# Shaping a minibinder against a dual specificity phosphatase

The target is the catalytic domain of a dual specificity phosphatase from Pelagimonas varians.

Target sequence: MGGKCVTVTPSAPKNSDPIVIHALPVGGGILALSTLPGAGGNYAGDIEHLSSWTPAIVITLATDAELSAAHAETLGADMQDKGARWVHFDIPANAIPERAGGETWEQVSERARRALKGGGRVVVLCGDQGARSAMVALRLMIETGAAPGDTKDRLANAQEAGIGNENQINWAKGAEQNMPLFMRHTQ

The starting binder has 68 residues: GPETVDELLARMERVIERLEEEQQGYFRRMHSLLVRYAAKIPPDDEELQEEVRGYIRQKIEEAEEFLQ

Backbone model:
Amino acid sequence: MGGKCVTVTPSAPKNSDPIVIHALPVGGGILALSTLPGAGGNYAGDIEHLSSWTPAIVITLATDAELSAAHAETLGADMQDKGARWVHFDIPANAIPERAGGETWEQVSERARRALKGGGRVVVLCGDQGARSAMVALRLMIETGAAPGDTKDRLANAQEAGIGNENQINWAKGAEQNMPLFMRHTQ
Amino acid sequence: GPETVDELLARMERVIERLEEEQQGYFRRMHSLLVRYAAKIPPDDEELQEEVRGYIRQKIEEAEEFLQ
Repeated sequence: MGGKCVTVTPSAPKNSDPIVIHALPVGGGILALSTLPGAGGNYAGDIEHLSSWTPAIVITLATDAELSAAHAETLGADMQDKGARWVHFDIPANAIPERAGGETWEQVSERARRALKGGGRVVVLCGDQGARSAMVALRLMIETGAAPGDTKDRLANAQEAGIGNENQINWAKGAEQNMPLFMRHTQ
Repeated sequence: GPETVDELLARMERVIERLEEEQQGYFRRMHSLLVRYAAKIPPDDEELQEEVRGYIRQKIEEAEEFLQ
């Protein structure tokens, strides 16, 4: 489980298990991090499980290749049929966010942050147990300006040893550069 | 003249009270943080005083969007 905020049972790729989702309070709402539906062999059940959370937005970080390998090519349509807004913001393994589908991270993040601030739920899906989900979660925690103690504790618990590469960590922490002057001055 | 920091914080609290309970969490935590930060700003530092007033106004506007 090295350094990731996503909790996945490492011994159990089984078709009978529900999808394992790691949920944490972020910005007044809930941010849920999960692997792609169908990994345990029950894609339809995983879609039902995810949809039962009534997420405001589902964001997949998985590449098209990862979606194809997981037989999840219809994921966007399936989540939209359940009433969720769907965003495909793919990030290659070991990379940081760049434009995806014509959008910047800031554009996607604004929608996610608004949902979280209103007490809503945001789901982030990724093709691994990985650094990309942790990187995005760290960035959103910083961008929402939640209480520092709560945010640091939750992030530390999600970051076991070895969160992402240096570029990914630096990108996520880079959200701190947008802090208002009075917050930096009074630290 | 413009609202003081204390007046803005009081108005922010009144807007928060109008939100549904599930929508209050973020704004109540931000309110608590802003009370603490504002108490640390020198009264004669007008640049910081205006920045904090602007930030509180932004949070009020964000909260008001959920009242629609």

The site on the target includes a helical stretch bearing R114, K117 and G118, loop residues around G27 and T144, and a largely hydrophobic segment from P180 to M183. The binder faces it mainly with its second and third helices.

All structures and binding effects here are computed, and only experiments could confirm them. Each round mutates the parent sequence, meaning the best design so far, and is compared with it.

## 1. What does Y26→W do?

Y26→W reduces predicted binding, so the parent sequence stays. In binder helix 2, the tyrosine rests against the target's G27, K117 and T144. Tryptophan keeps the first two contacts and hydrogen-bonds to the T144 backbone, while binder M30 gains a contact with target M183.

Farther away, however, binder I41 loses target F182, and binder E51 no longer nestles against P180 and L181. The larger ring may shift the binder enough to loosen that end of the interface.

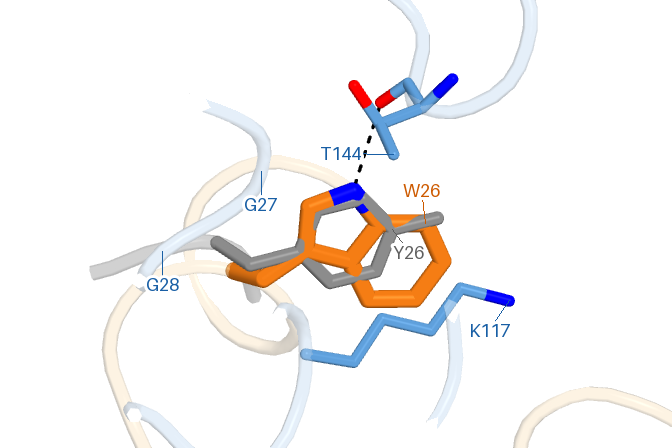
Y26→W beside target G27, G28, K117 and T144, with the old side chain gray, the new one orange and target residues blue. Dashes in these pictures mark polar contacts in a single prediction; a bond that most other predictions lack is treated as absent in the text.

## 2. How does L33→Y + I41→N + E51→F fare?

This variant ranks far lower and is dropped. It has no reliable modelled pose, so only the old contacts offer clues. Binder L33 grazes target G145, loop residue I41 touches F182, and E51 in helix 3 hydrogen-bonds to the backbone of L181 and F182. Phenylalanine cannot make those bonds and asparagine is less hydrophobic than isoleucine, but neither can be blamed alone.

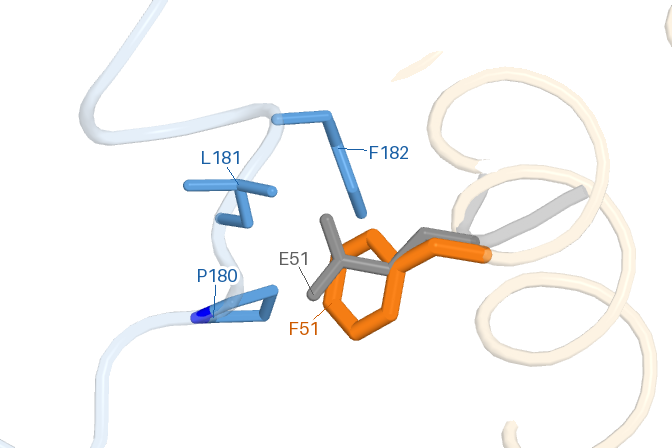
E51→F laid onto the parent's pose, with target P180, L181 and F182.

## 3. What follows from E65→Q?

Predicted binding is essentially unchanged by E65→Q, and the parent sequence is kept. The glutamate in binder helix 3 forms a salt bridge with target R114, whereas neutral glutamine finds no lasting partner. That bridge seems to contribute little, as is common for charge pairs exposed to water.

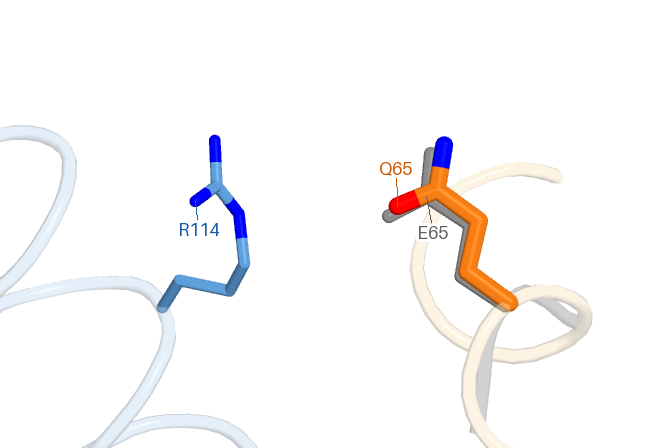
E65→Q near target R114.

## 4. What happens with Y26→Q + F27→W + L34→M?

Computed binding goes down sharply, and the mutations are discarded. All three lie in binder helix 2, where Y26 meets target G27, K117 and T144, F27 brushes K117, and L34 lies against F182. The variant cannot be placed with confidence. Losing the tyrosine ring is a plausible cause, but the other two changes could matter as much.

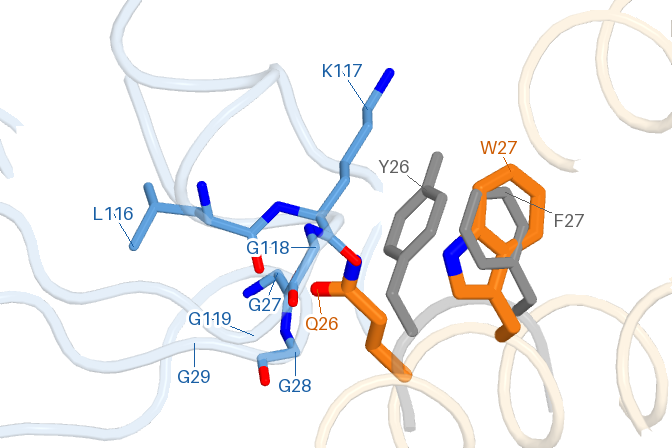
Y26→Q and F27→W laid onto the parent's pose, with target G27 to G29 and L116 to G119.

## 5. How does F27→M + E51→G + E62→Y compare?

The combination ranks far below the parent sequence, which stays. No dependable pose emerges. Besides altering binder F27's light touch on target K117, it removes E62's salt bridge to that lysine and E51's hydrogen bonds to the L181 and F182 backbone. Glycine also tends to destabilize helices. These possible costs cannot be separated.

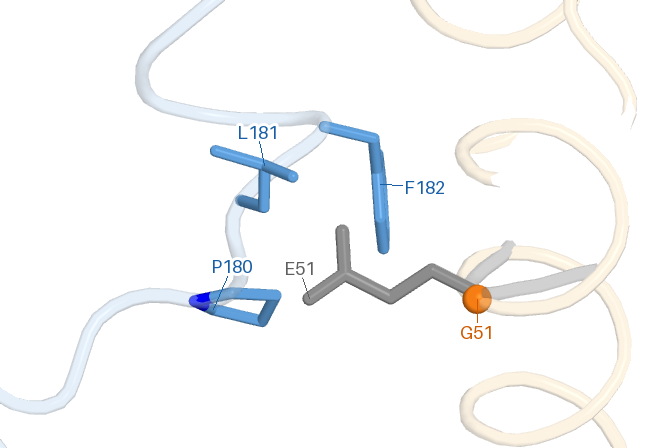
E51→G laid onto the parent's pose, with target P180, L181 and F182.

## 6. What does M12→L + V52→L + E65→D do?

Predicted binding is improved, and this variant becomes the parent sequence. Binder position 12, in helix 1, makes no persistent target contact before or after. In helix 3, L52 sits against target F182 as valine did, while the shorter D65 only skims R114, giving up the salt bridge. Binder Y26 also loses target T144.

Leucine favors helices more than valine and may fit F182 better. The contacts do not explain the gain, though, and no single mutation can take the credit.

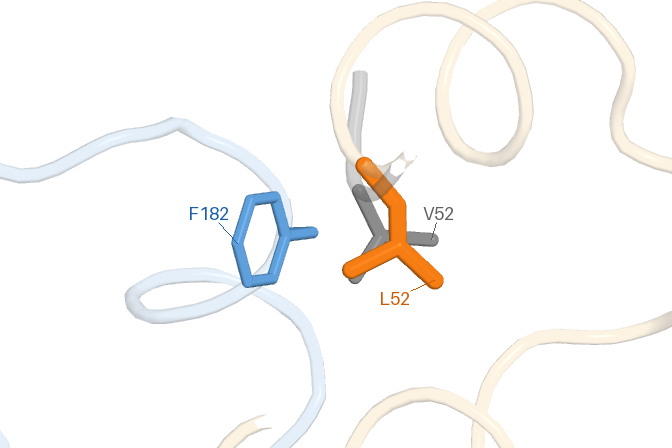
V52→L beside target F182.

## 7. What follows from Y26→F + L33→E + E62→N?

Here computed binding goes down steeply, leaving the parent sequence in place. Binder Y26, which contacts target G27 and K117, loses its hydroxyl. L33, at the edge of target M183, becomes charged, and position 62 loses the charge that pairs with K117. Without a trustworthy pose, it is unclear which change does the harm.

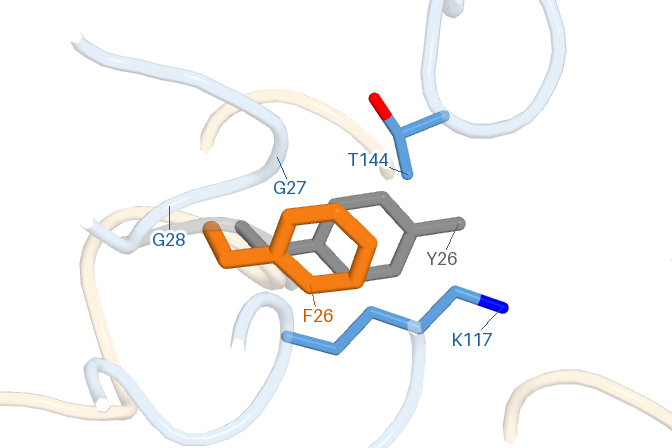
Y26→F laid onto the parent's pose, with target G27, G28, K117 and T144.

## 8. What happens with F27→L?

F27→L ranks lower and is not kept. The phenylalanine in binder helix 2 only brushes target K117, and leucine makes no sustained target contact. Binder F66 also loses its contact with target R114. The ring may therefore help position neighboring side chains, despite having little direct contact of its own.

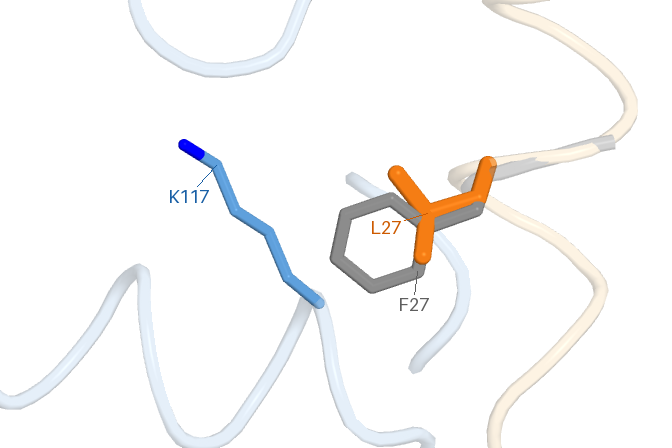
F27→L near target K117.

## 9. How does R29→Q fare?

With R29→Q, computed binding goes up, giving a new parent sequence. The arginine in binder helix 2 makes only glancing contact with target G27 and G28, while glutamine settles against A146. Nearby, binder Y26 regains target T144 and adds A146, and binder L33 reaches P148. A shorter, neutral side chain may let the helix sit more snugly against this part of the target.

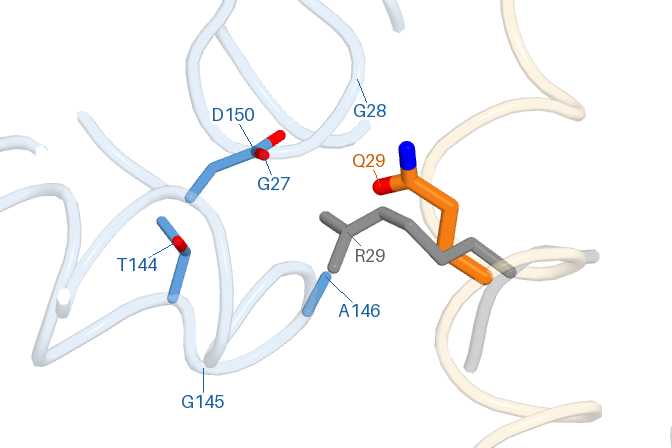
R29→Q with target G27, G28, T144, G145, A146 and D150.

## 10. What does E51→D do?

E51→D ranks higher and is carried forward in the parent sequence. Aspartate keeps the hydrogen bonds to the target backbone at L181 and F182 and still lies against both residues, though no longer against P180. Binder E47 gains a contact with L181.

A carboxylate is well suited to accepting hydrogen bonds from backbone NH groups. Holding it on a shorter, less flexible side chain may draw helix 3 closer.

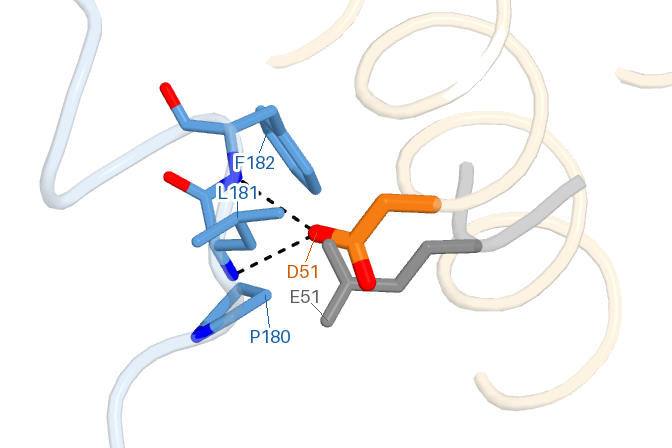
E51→D beside target P180, L181 and F182.

## 11. How does D51→M compare?

Predicted binding is greatly reduced by D51→M, so aspartate stays. Methionine touches target P180, L181 and F182 but makes neither backbone hydrogen bond. Binder Y37 also loses target T186, E47 loses L181, and L48 loses F182.

This single mutation suggests that the hydrogen bonds anchor the region and that hydrophobic contact cannot replace them. That reading also fits the earlier variants carrying phenylalanine or glycine here.

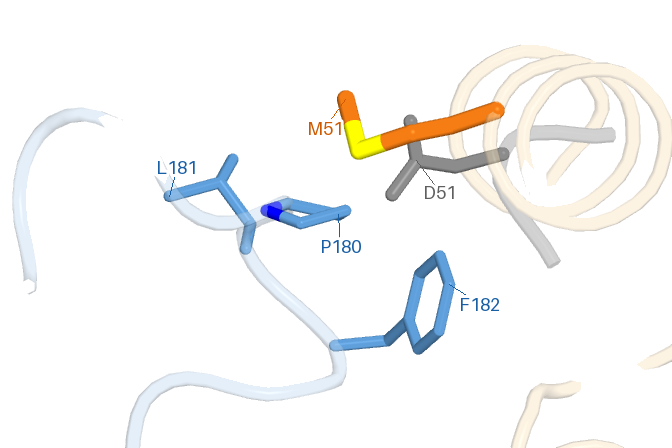
D51→M beside target P180, L181 and F182.

## 12. What follows from Y55→W?

Computed binding goes down with Y55→W, and the tyrosine is retained. Either ring, projecting from binder helix 3, meets target P180, F182 and M183. With tryptophan, binder L33 gains target M183, but both Y26 and L33 lose A146. The extra bulk may nudge helix 2 away from that loop.

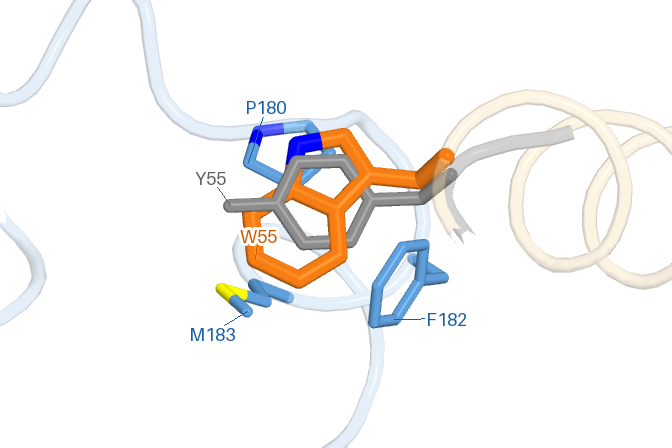
Y55→W against target P180, F182 and M183.

## 13. What happens with E22→F?

E22→F ranks about level with the parent sequence and is not adopted. Glutamate and phenylalanine alike only skim target G118 and G119 from binder helix 2. This position appears too peripheral for a hydrophobic ring to find useful surface.

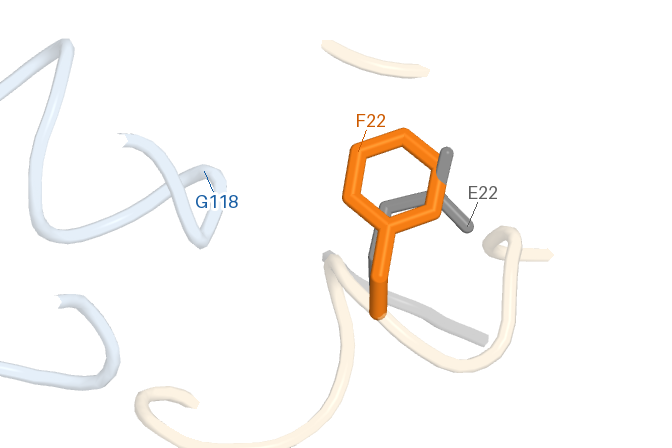
E22→F near target G118.

## 14. How does Y26→F + M30→L + D51→K fare?

The variant ranks far lower and is set aside, with its placement on the target uncertain. In the parent sequence, binder Y26 contacts target G27, K117, T144 and A146, and M30 also meets A146. Lysine at binder position 51 cannot accept the backbone hydrogen bonds that aspartate does. Given round 11, that loss could be enough, although the other mutations may contribute.

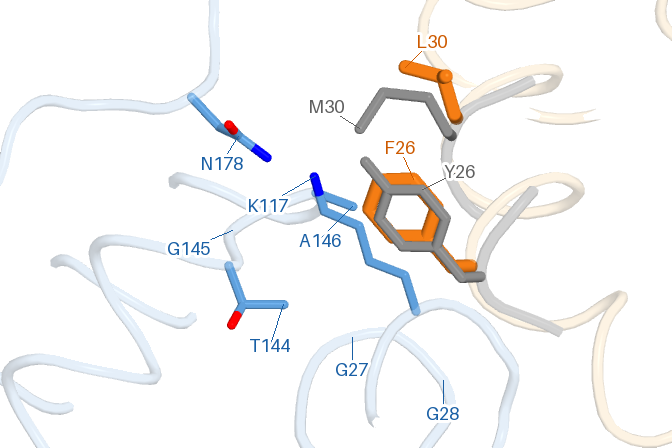
Y26→F and M30→L laid onto the parent's pose, with target G27, G28, K117, T144, G145, A146 and N178.

## 15. What does Y37→W do?

Y37→W reduces predicted binding, and the parent sequence stands. Both residues reach from binder helix 2 to target F182, M183 and T186, and the variant even gains a salt bridge between binder D65 and target R114. These contacts leave the decline unexplained.

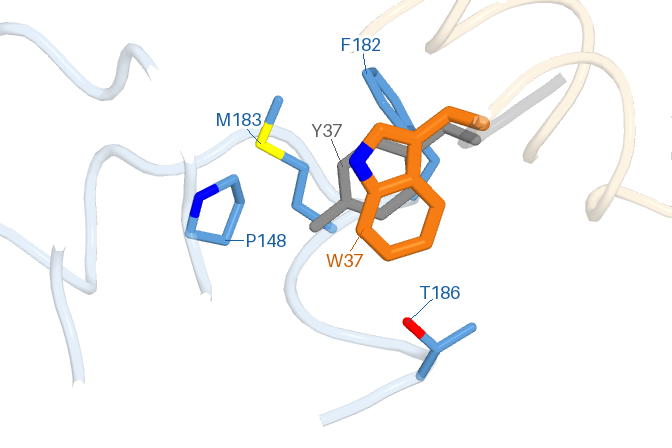
Y37→W with target P148, F182, M183 and T186.

## What does this target want from a binder?

The best design overall comes from round 10 and carries M12→L + R29→Q + E51→D + V52→L + E65→D. It ranks far higher than the start, with a confidently predicted interface.

Final sequence: GPETVDELLARLERVIERLEEEQQGYFRQMHSLLVRYAAKIPPDDEELQEDLRGYIRQKIEEAEDFLQ

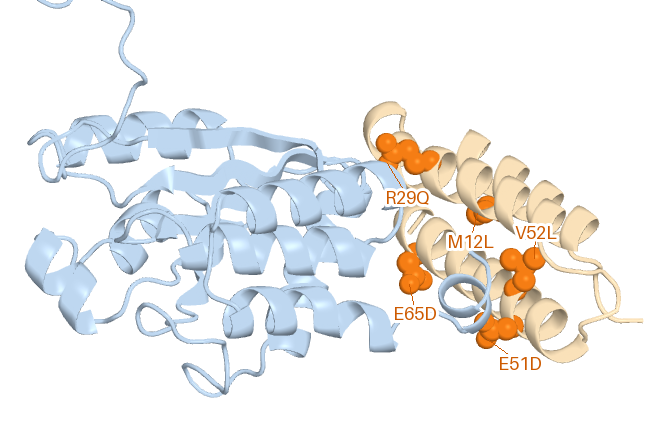
The final complex, with the target pale blue, the binder pale orange and side chains that differ from the start as orange spheres.

The predictions favor a short carboxylate at binder position 51, hydrogen-bonded to the target backbone at L181 and F182. Around it, binder L34, Y37, I41, L48, L52 and Y55 enclose target F182 in hydrophobic and aromatic side chains.

Along helix 2, they favor tyrosine at 26, phenylalanine over leucine at 27, and glutamine over arginine at 29, with Y26, M30 and L33 meeting target A146. Binder E62 pairs with target K117 and F66 lies against the same helix, though neither is tested alone. Binder positions 22 and 65 appear more forgiving.

The changes to avoid, by these predictions, are removing the hydrogen-bond acceptor at 51 and enlarging the tyrosines at 26, 37 or 55 to tryptophan.